# Substitutions in a minibinder against ComFB

Target, the late competence development protein ComFB from Saccharospirillaceae (possibly one domain of it): MTIDTQIANYYEKLVVDELTSRDEVAGKPEDELADIACVALNRLPARYYRFSVDMAFYLSVQEQHQMELAVRDAVTHALKFVQEHGRGGE

Starting binder, 89 residues: SDLDPYEFSDEQIAAARRRAGLRPFTPEERRLFEEMLAAQRRAYEEGGELPEELRRRAERVFRRVARREGMSLEEVIDDYLRFLRALAQ

This is the structural model for those sequences.
Amino acid sequence: MTIDTQIANYYEKLVVDELTSRDEVAGKPEDELADIACVALNRLPARYYRFSVDMAFYLSVQEQHQMELAVRDAVTHALKFVQEHGRGGE
Amino acid sequence: SDLDPYEFSDEQIAAARRRAGLRPFTPEERRLFEEMLAAQRRAYEEGGELPEELRRRAERVFRRVARREGMSLEEVIDDYLRFLRALAQ
């Protein structure tokens, strides 16, 4: 059974897109980017779907905007959090 | 002004397509976008649901675009979602 490959969380797509758009992440190792993504996702609700047409159809432009704002804030927090609590482990 | 969050000028739409790195809409794609906006406005203002027939029609249009452009259905929908996010900015 592979149901983990049949469901997706739209916020994961949004977080990855937001990270790749940020100048601050240029050159960071992928392990650090994954840490940042996890911290951001843990501050966000989930929006599960099976078919991406449903995200295009059911989410209004305003809902897309509100989700994008929430993602931006979560990624900003995650960048600071990982920088302050990063591998140096103070 | 009392900007209508469900009404966008041709210039706004074209700029959002460019920001998303996308070619201009074909007339079929533009009609679908306008129909989906109108349905979303109606659902928001009246508290109703989006029509299932429109959902089926949207999927058919995306599949036609996918075949014409040599893309997967998923790629076409991802492009459309990037456009919507660019439009919302």

The site is a largely helical surface formed by target residues 52–68 together with Y10, K13, L14 and D17. In the starting design, binder M36, L50, L54 and R55 surround target F57, while binder F62 and I77 rest on target V53. The binder's fourth helix runs past target A56 and forms salt bridges with target K13 and D17.

All structures and outcomes here are computed, and none comes from an assay. Each variant carries one binder substitution and is compared with the incumbent, the best design up to that point.

## F8H

From what the model says, F8H likely diminishes binding. F8, in the binder's N-terminal loop, packs against target V61, whereas histidine makes no lasting contact. The smaller, more polar ring is probably a poorer partner for valine. The starting design remains the incumbent.

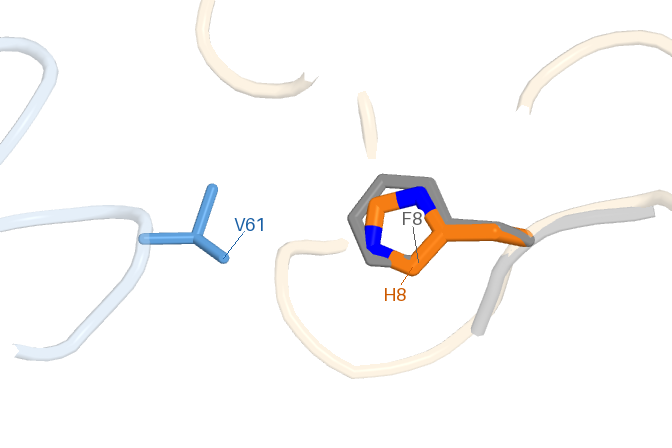
F8H beside target V61, with the old side chain in gray, the new one in orange and target residues in blue. Only one of the repeated predictions is pictured each time, with dashes for its possible hydrogen bonds; the description keeps to bonds found in a majority of the models.

## Q40S

With Q40S, the binder is predicted to bind much less strongly. Q40, in helix 2, hydrogen-bonds to the backbone of target F57 and lies against target S60. Serine only grazes S60 and appears too short to reach that backbone. Q40 is retained.

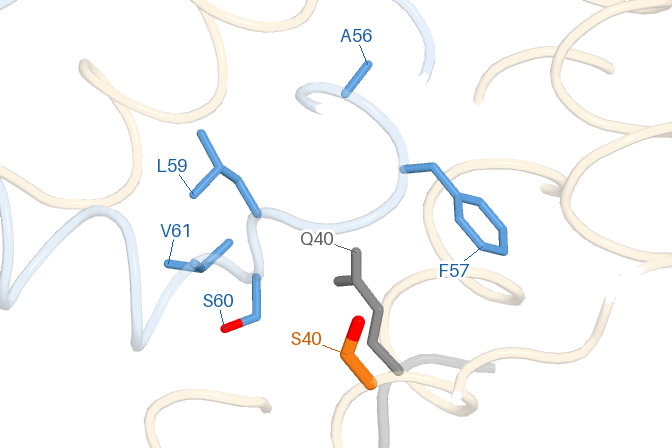
Q40S with target A56, F57, L59, S60 and V61.

## L54F

In the modelled complex, L54F is an affinity-reducing change. Both leucine and phenylalanine at this helix 3 position pack against target F57, and binder A58 now touches that ring too. The contacts do not explain the decline, and leucine stays.

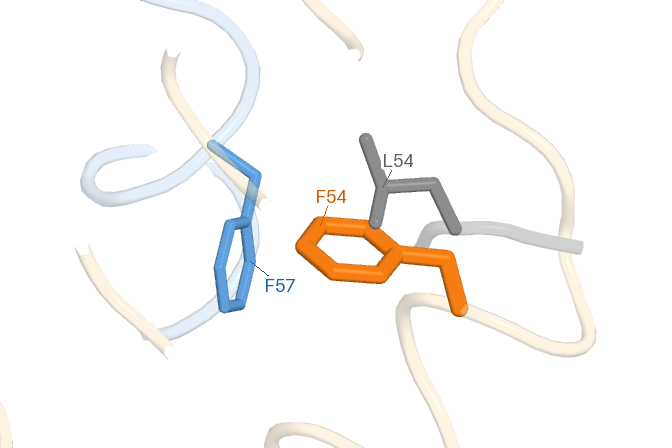
L54F with target F57.

## L54M

With L54M, the predicted association deteriorates. Methionine also keeps the contact with target F57, and nothing changes elsewhere. Compact, branched leucine may fit beside the ring better than either a flexible chain or an aromatic group. The incumbent is unchanged.

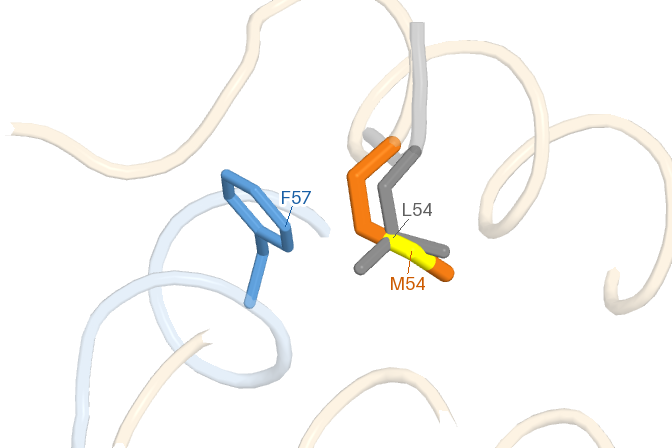
L54M with target F57.

## I77L

Under I77L, the computed affinity moves downward. Both isomers pack against target S52 and V53 from helix 4, but binder R85 loses its hydrogen bond to target Y10. Binder E59 and A88 gain contacts with target V53 and Q64, respectively. The altered branching may shift how the helix sits, and I77 is kept.

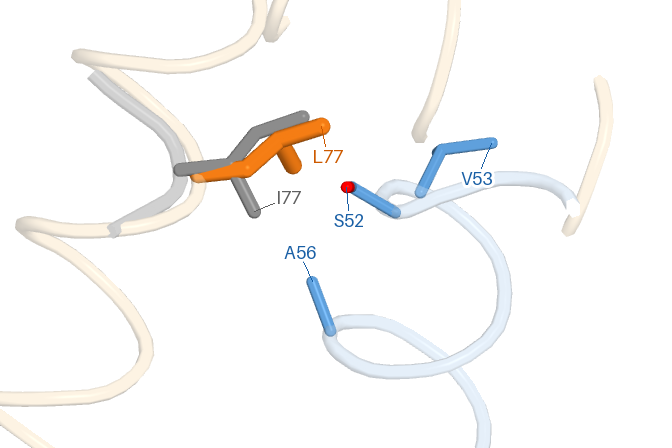
I77L with target S52, V53 and A56.

## E59V

The model indicates that E59V likely enhances binding. Glutamate at this helix 3 position hardly reaches target V53, while valine packs against it. Binder M36 and L84 also gain contact with target A56. Replacing a charge with a nonpolar group plausibly lets the binder close around this hydrophobic patch. The E59V variant becomes the incumbent.

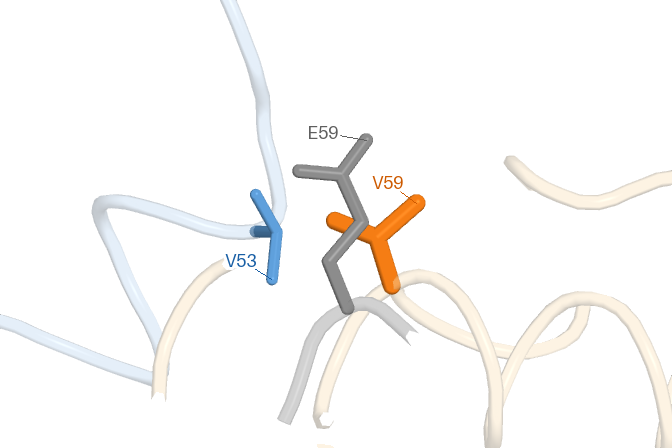
E59V with target V53.

## V59G

If the new incumbent is edited by V59G, it is expected to bind far less strongly. Glycine scarcely meets target V53. Binder M36 and L84 lose target A56, although binder F62 gains it, and binder Q40 loses a hydrogen bond that the incumbent makes to the backbone of target L59.

Removing the original charge is thus apparently insufficient without nonpolar bulk, and glycine may also destabilize the helix. V59 is carried forward.

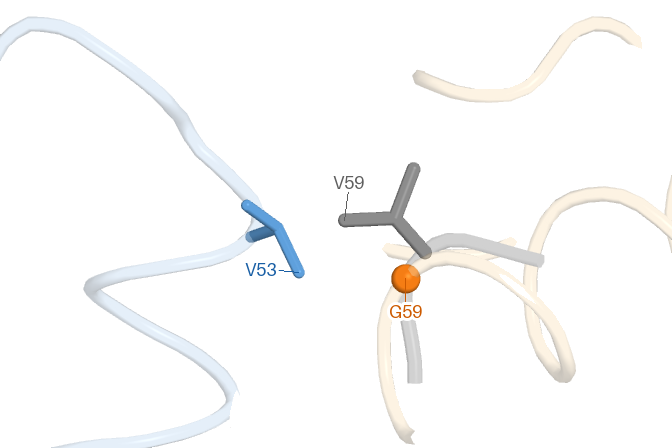
V59G with target V53.

## I77V

For the binder in complex with the target, I77V is predicted to reduce affinity. Valine still contacts target S52 and V53, so the contacts offer no clear cause. Together with I77L, the result suggests that both the size and the branching of isoleucine matter. I77 stays.

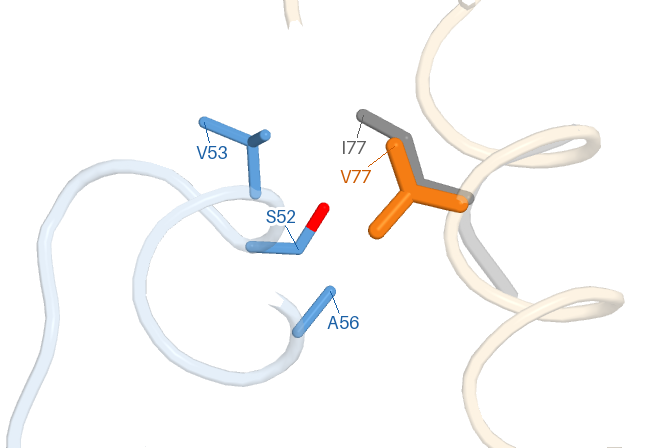
I77V with target S52, V53 and A56.

## L37E

With L37E, the modelled association deteriorates sharply. L37, in helix 2, only brushes target V61. Glutamate packs against target S60 and V61 and hydrogen-bonds to the V61 backbone, while binder F33 and F62 also gain contacts. However, binder P5, L84 and Q89 lose their interactions with target Q62, A56 and E68, respectively.

Those losses, or the cost of partly burying a charge, may outweigh the new bond. The substitution is dropped.

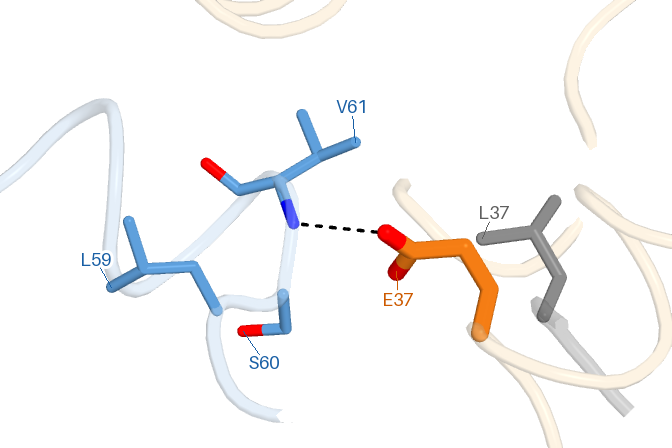
L37E with target L59, S60 and V61.

## Y6P

Under Y6P, the predicted affinity stays about level. Y6, in the N-terminal loop, makes only glancing contact with target S60, and proline has no stable partner. Binder P5 leaves target Q62 as binder R85 gains target E68. The position seems peripheral, and the incumbent stands.

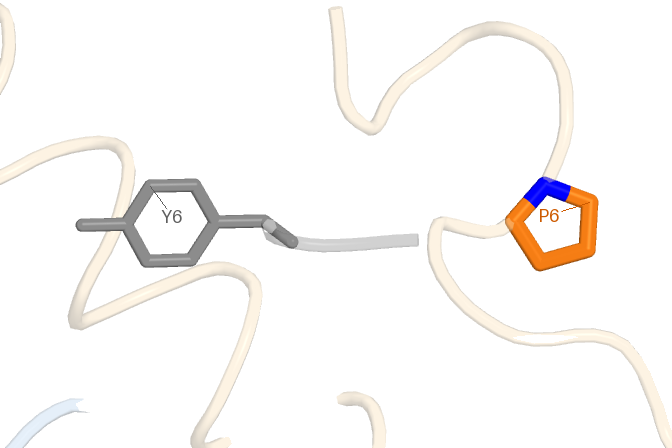
Y6P, with the old binder overlaid on the new pose and no target residue near enough to draw.

## F62M

According to the model, F62M likely diminishes binding by a wide margin. F62, in helix 3, packs against target V53, which methionine hardly reaches. Binder P5, M36 and Q40 also lose their links to target Q62, A56 and L59, respectively, though binder R85 gains target E68. The broad, rigid ring probably both covers V53 and supports the surrounding packing. F62 is retained.

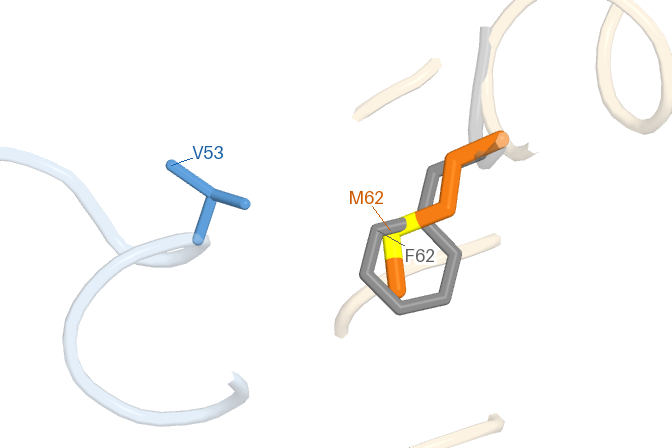
F62M with target V53.

## M36L

Edited by M36L, the binder is expected to bind much more weakly. M36 extends from helix 2 to both target A56 and F57. Leucine reaches only F57, and binder L84 loses A56 as well. The longer, unbranched methionine appears better able to span the two residues, and it stays.

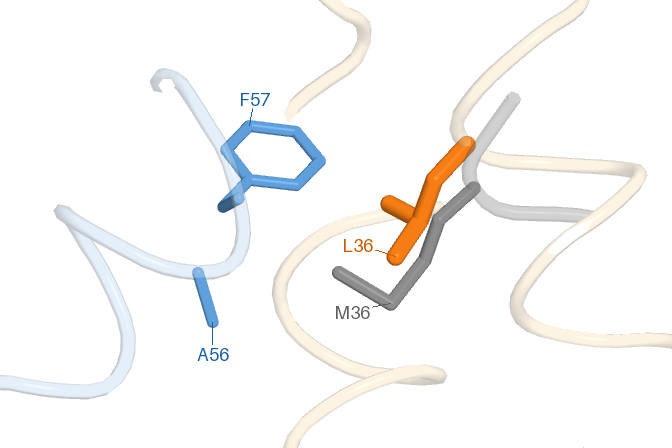
M36L with target A56 and F57.

## L81Y

In the computed complex, L81Y is a strongly affinity-reducing change. L81, in helix 4, packs against target Y10, M55 and A56. Tyrosine keeps these partners, adds target K13 and hydrogen-bonds to the backbone of target S52 and A56. Binder R85 also gains a salt bridge with target E68.

However, binder M36 and L84 lose target A56, and binder Q40 loses its bond to target L59. The larger ring may wedge the neighboring surfaces apart. L81 is kept.

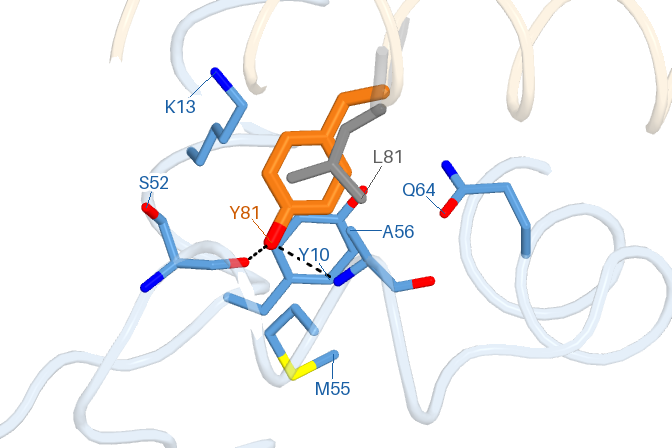
L81Y with target Y10, K13, S52, M55, A56 and Q64.

## L54R

With L54R, the association is predicted to deteriorate. Arginine still lies against target F57, but binder M36 and L84 lose target A56. Aromatic, flexible and charged replacements all reach F57 and all fare worse, which points to leucine's particular fit. The incumbent is unchanged.

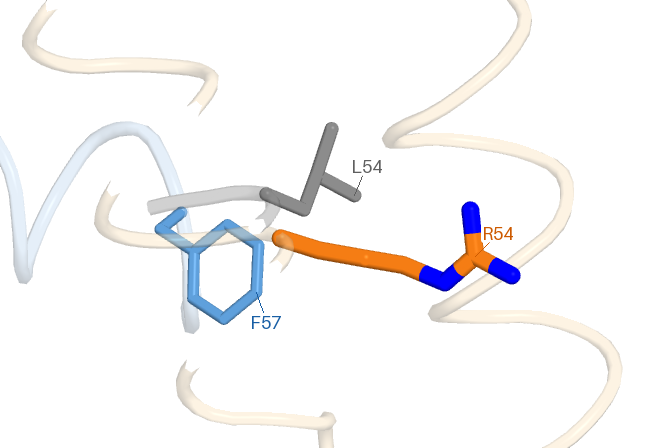
L54R with target F57.

## L50P

Under L50P, the computed affinity is essentially unmoved. Proline preserves leucine's packing against target F57 and Y58, and binder E49 gains contact with Y58. The loop before helix 3 seems to accommodate either nonpolar residue. With no clear gain, L50 stays.

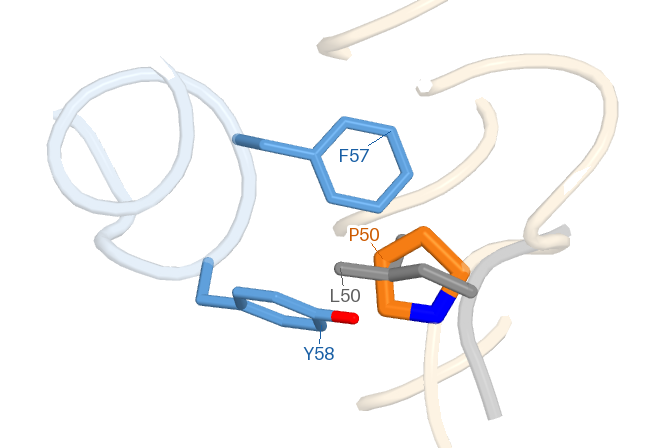
L50P with target F57 and Y58.

## A88L

From what the model says, A88L likely enhances binding. In the incumbent, A88 sits just beyond helix 4 and contacts only target H65. Leucine keeps H65 and extends to target V61 and Q62, probably covering surface that alanine leaves open. This variant, which also carries E59V, becomes the incumbent.

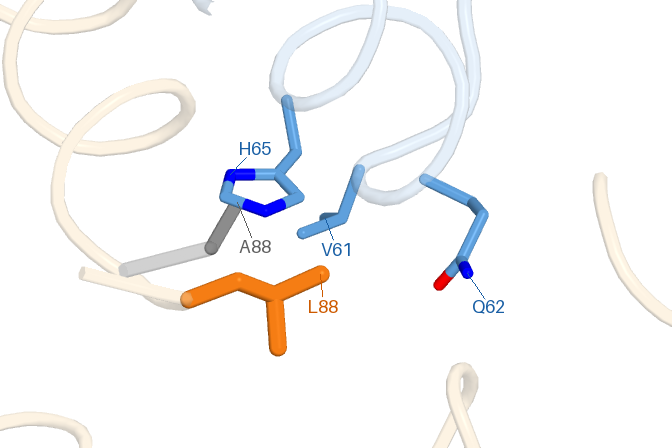
A88L with target V61, Q62 and H65.

## Q40L

With Q40L, the binder is predicted to bind less strongly. In the incumbent, Q40 hydrogen-bonds to the backbone of target A56, F57 and L59. Leucine cannot form these bonds and only skims target residues 57–60, although binder P5 gains a backbone hydrogen bond to target Q62. Alongside Q40S, this suggests that the position needs both reach and a polar tip. Q40 is retained.

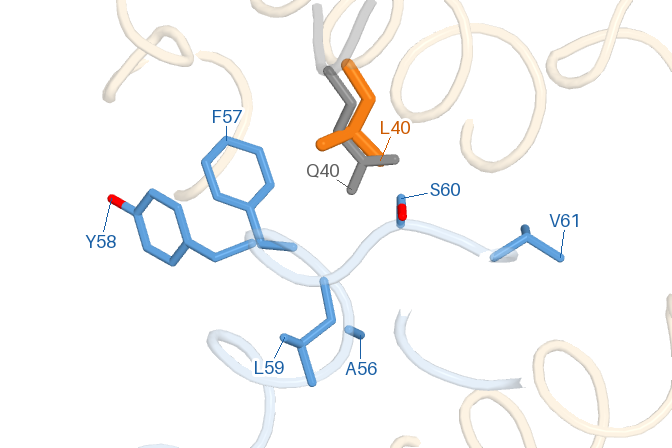
Q40L with target A56, F57, Y58, L59, S60 and V61.

## The resulting design

The best design overall combines E59V and A88L: SDLDPYEFSDEQIAAARRRAGLRPFTPEERRLFEEMLAAQRRAYEEGGELPEELRRRAVRVFRRVARREGMSLEEVIDDYLRFLRALLQ

Its predicted binding is far better than that of the starting design, and its interface is modelled with confidence.

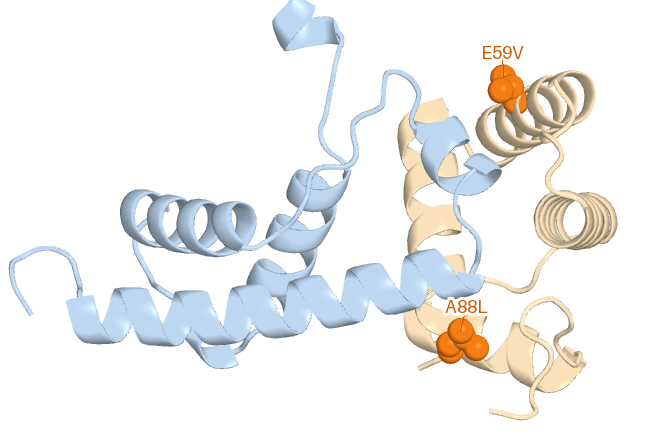
The whole final complex, with the target in pale blue, the binder in pale orange and the side chains that differ from the start as orange spheres.

## What the target wants from a binder

The predictions favor closely fitted nonpolar side chains around target V53, A56 and F57. Binder V59, F62 and I77 cover V53, while binder M36 bridges A56 and F57. Leucine is preferred at binder position 54, beside F57, and at 81, against target Y10, M55 and A56. Around target V61, the model favors binder F8 and L88, the latter also reaching target Q62 and H65.

Among polar contacts, the predictions favor glutamine at binder position 40 for its bonds to the target backbone. The final model also contains salt bridges from binder R55 to target D54, binder E74 and D78 to target K13, and binder R85 to target D17, though no variant tests them directly. Binder loop positions 6 and 50 tolerate proline.

The predictions disfavor shortening the side chains at binder positions 36, 40, 59 and 77, removing the ring at 62, enlarging 81 to tyrosine, and placing glutamate at 37 or 59 or arginine at 54. Even conservative hydrophobic swaps can be costly, and added hydrogen bonds do not rescue the variants that disturb the packing around target A56.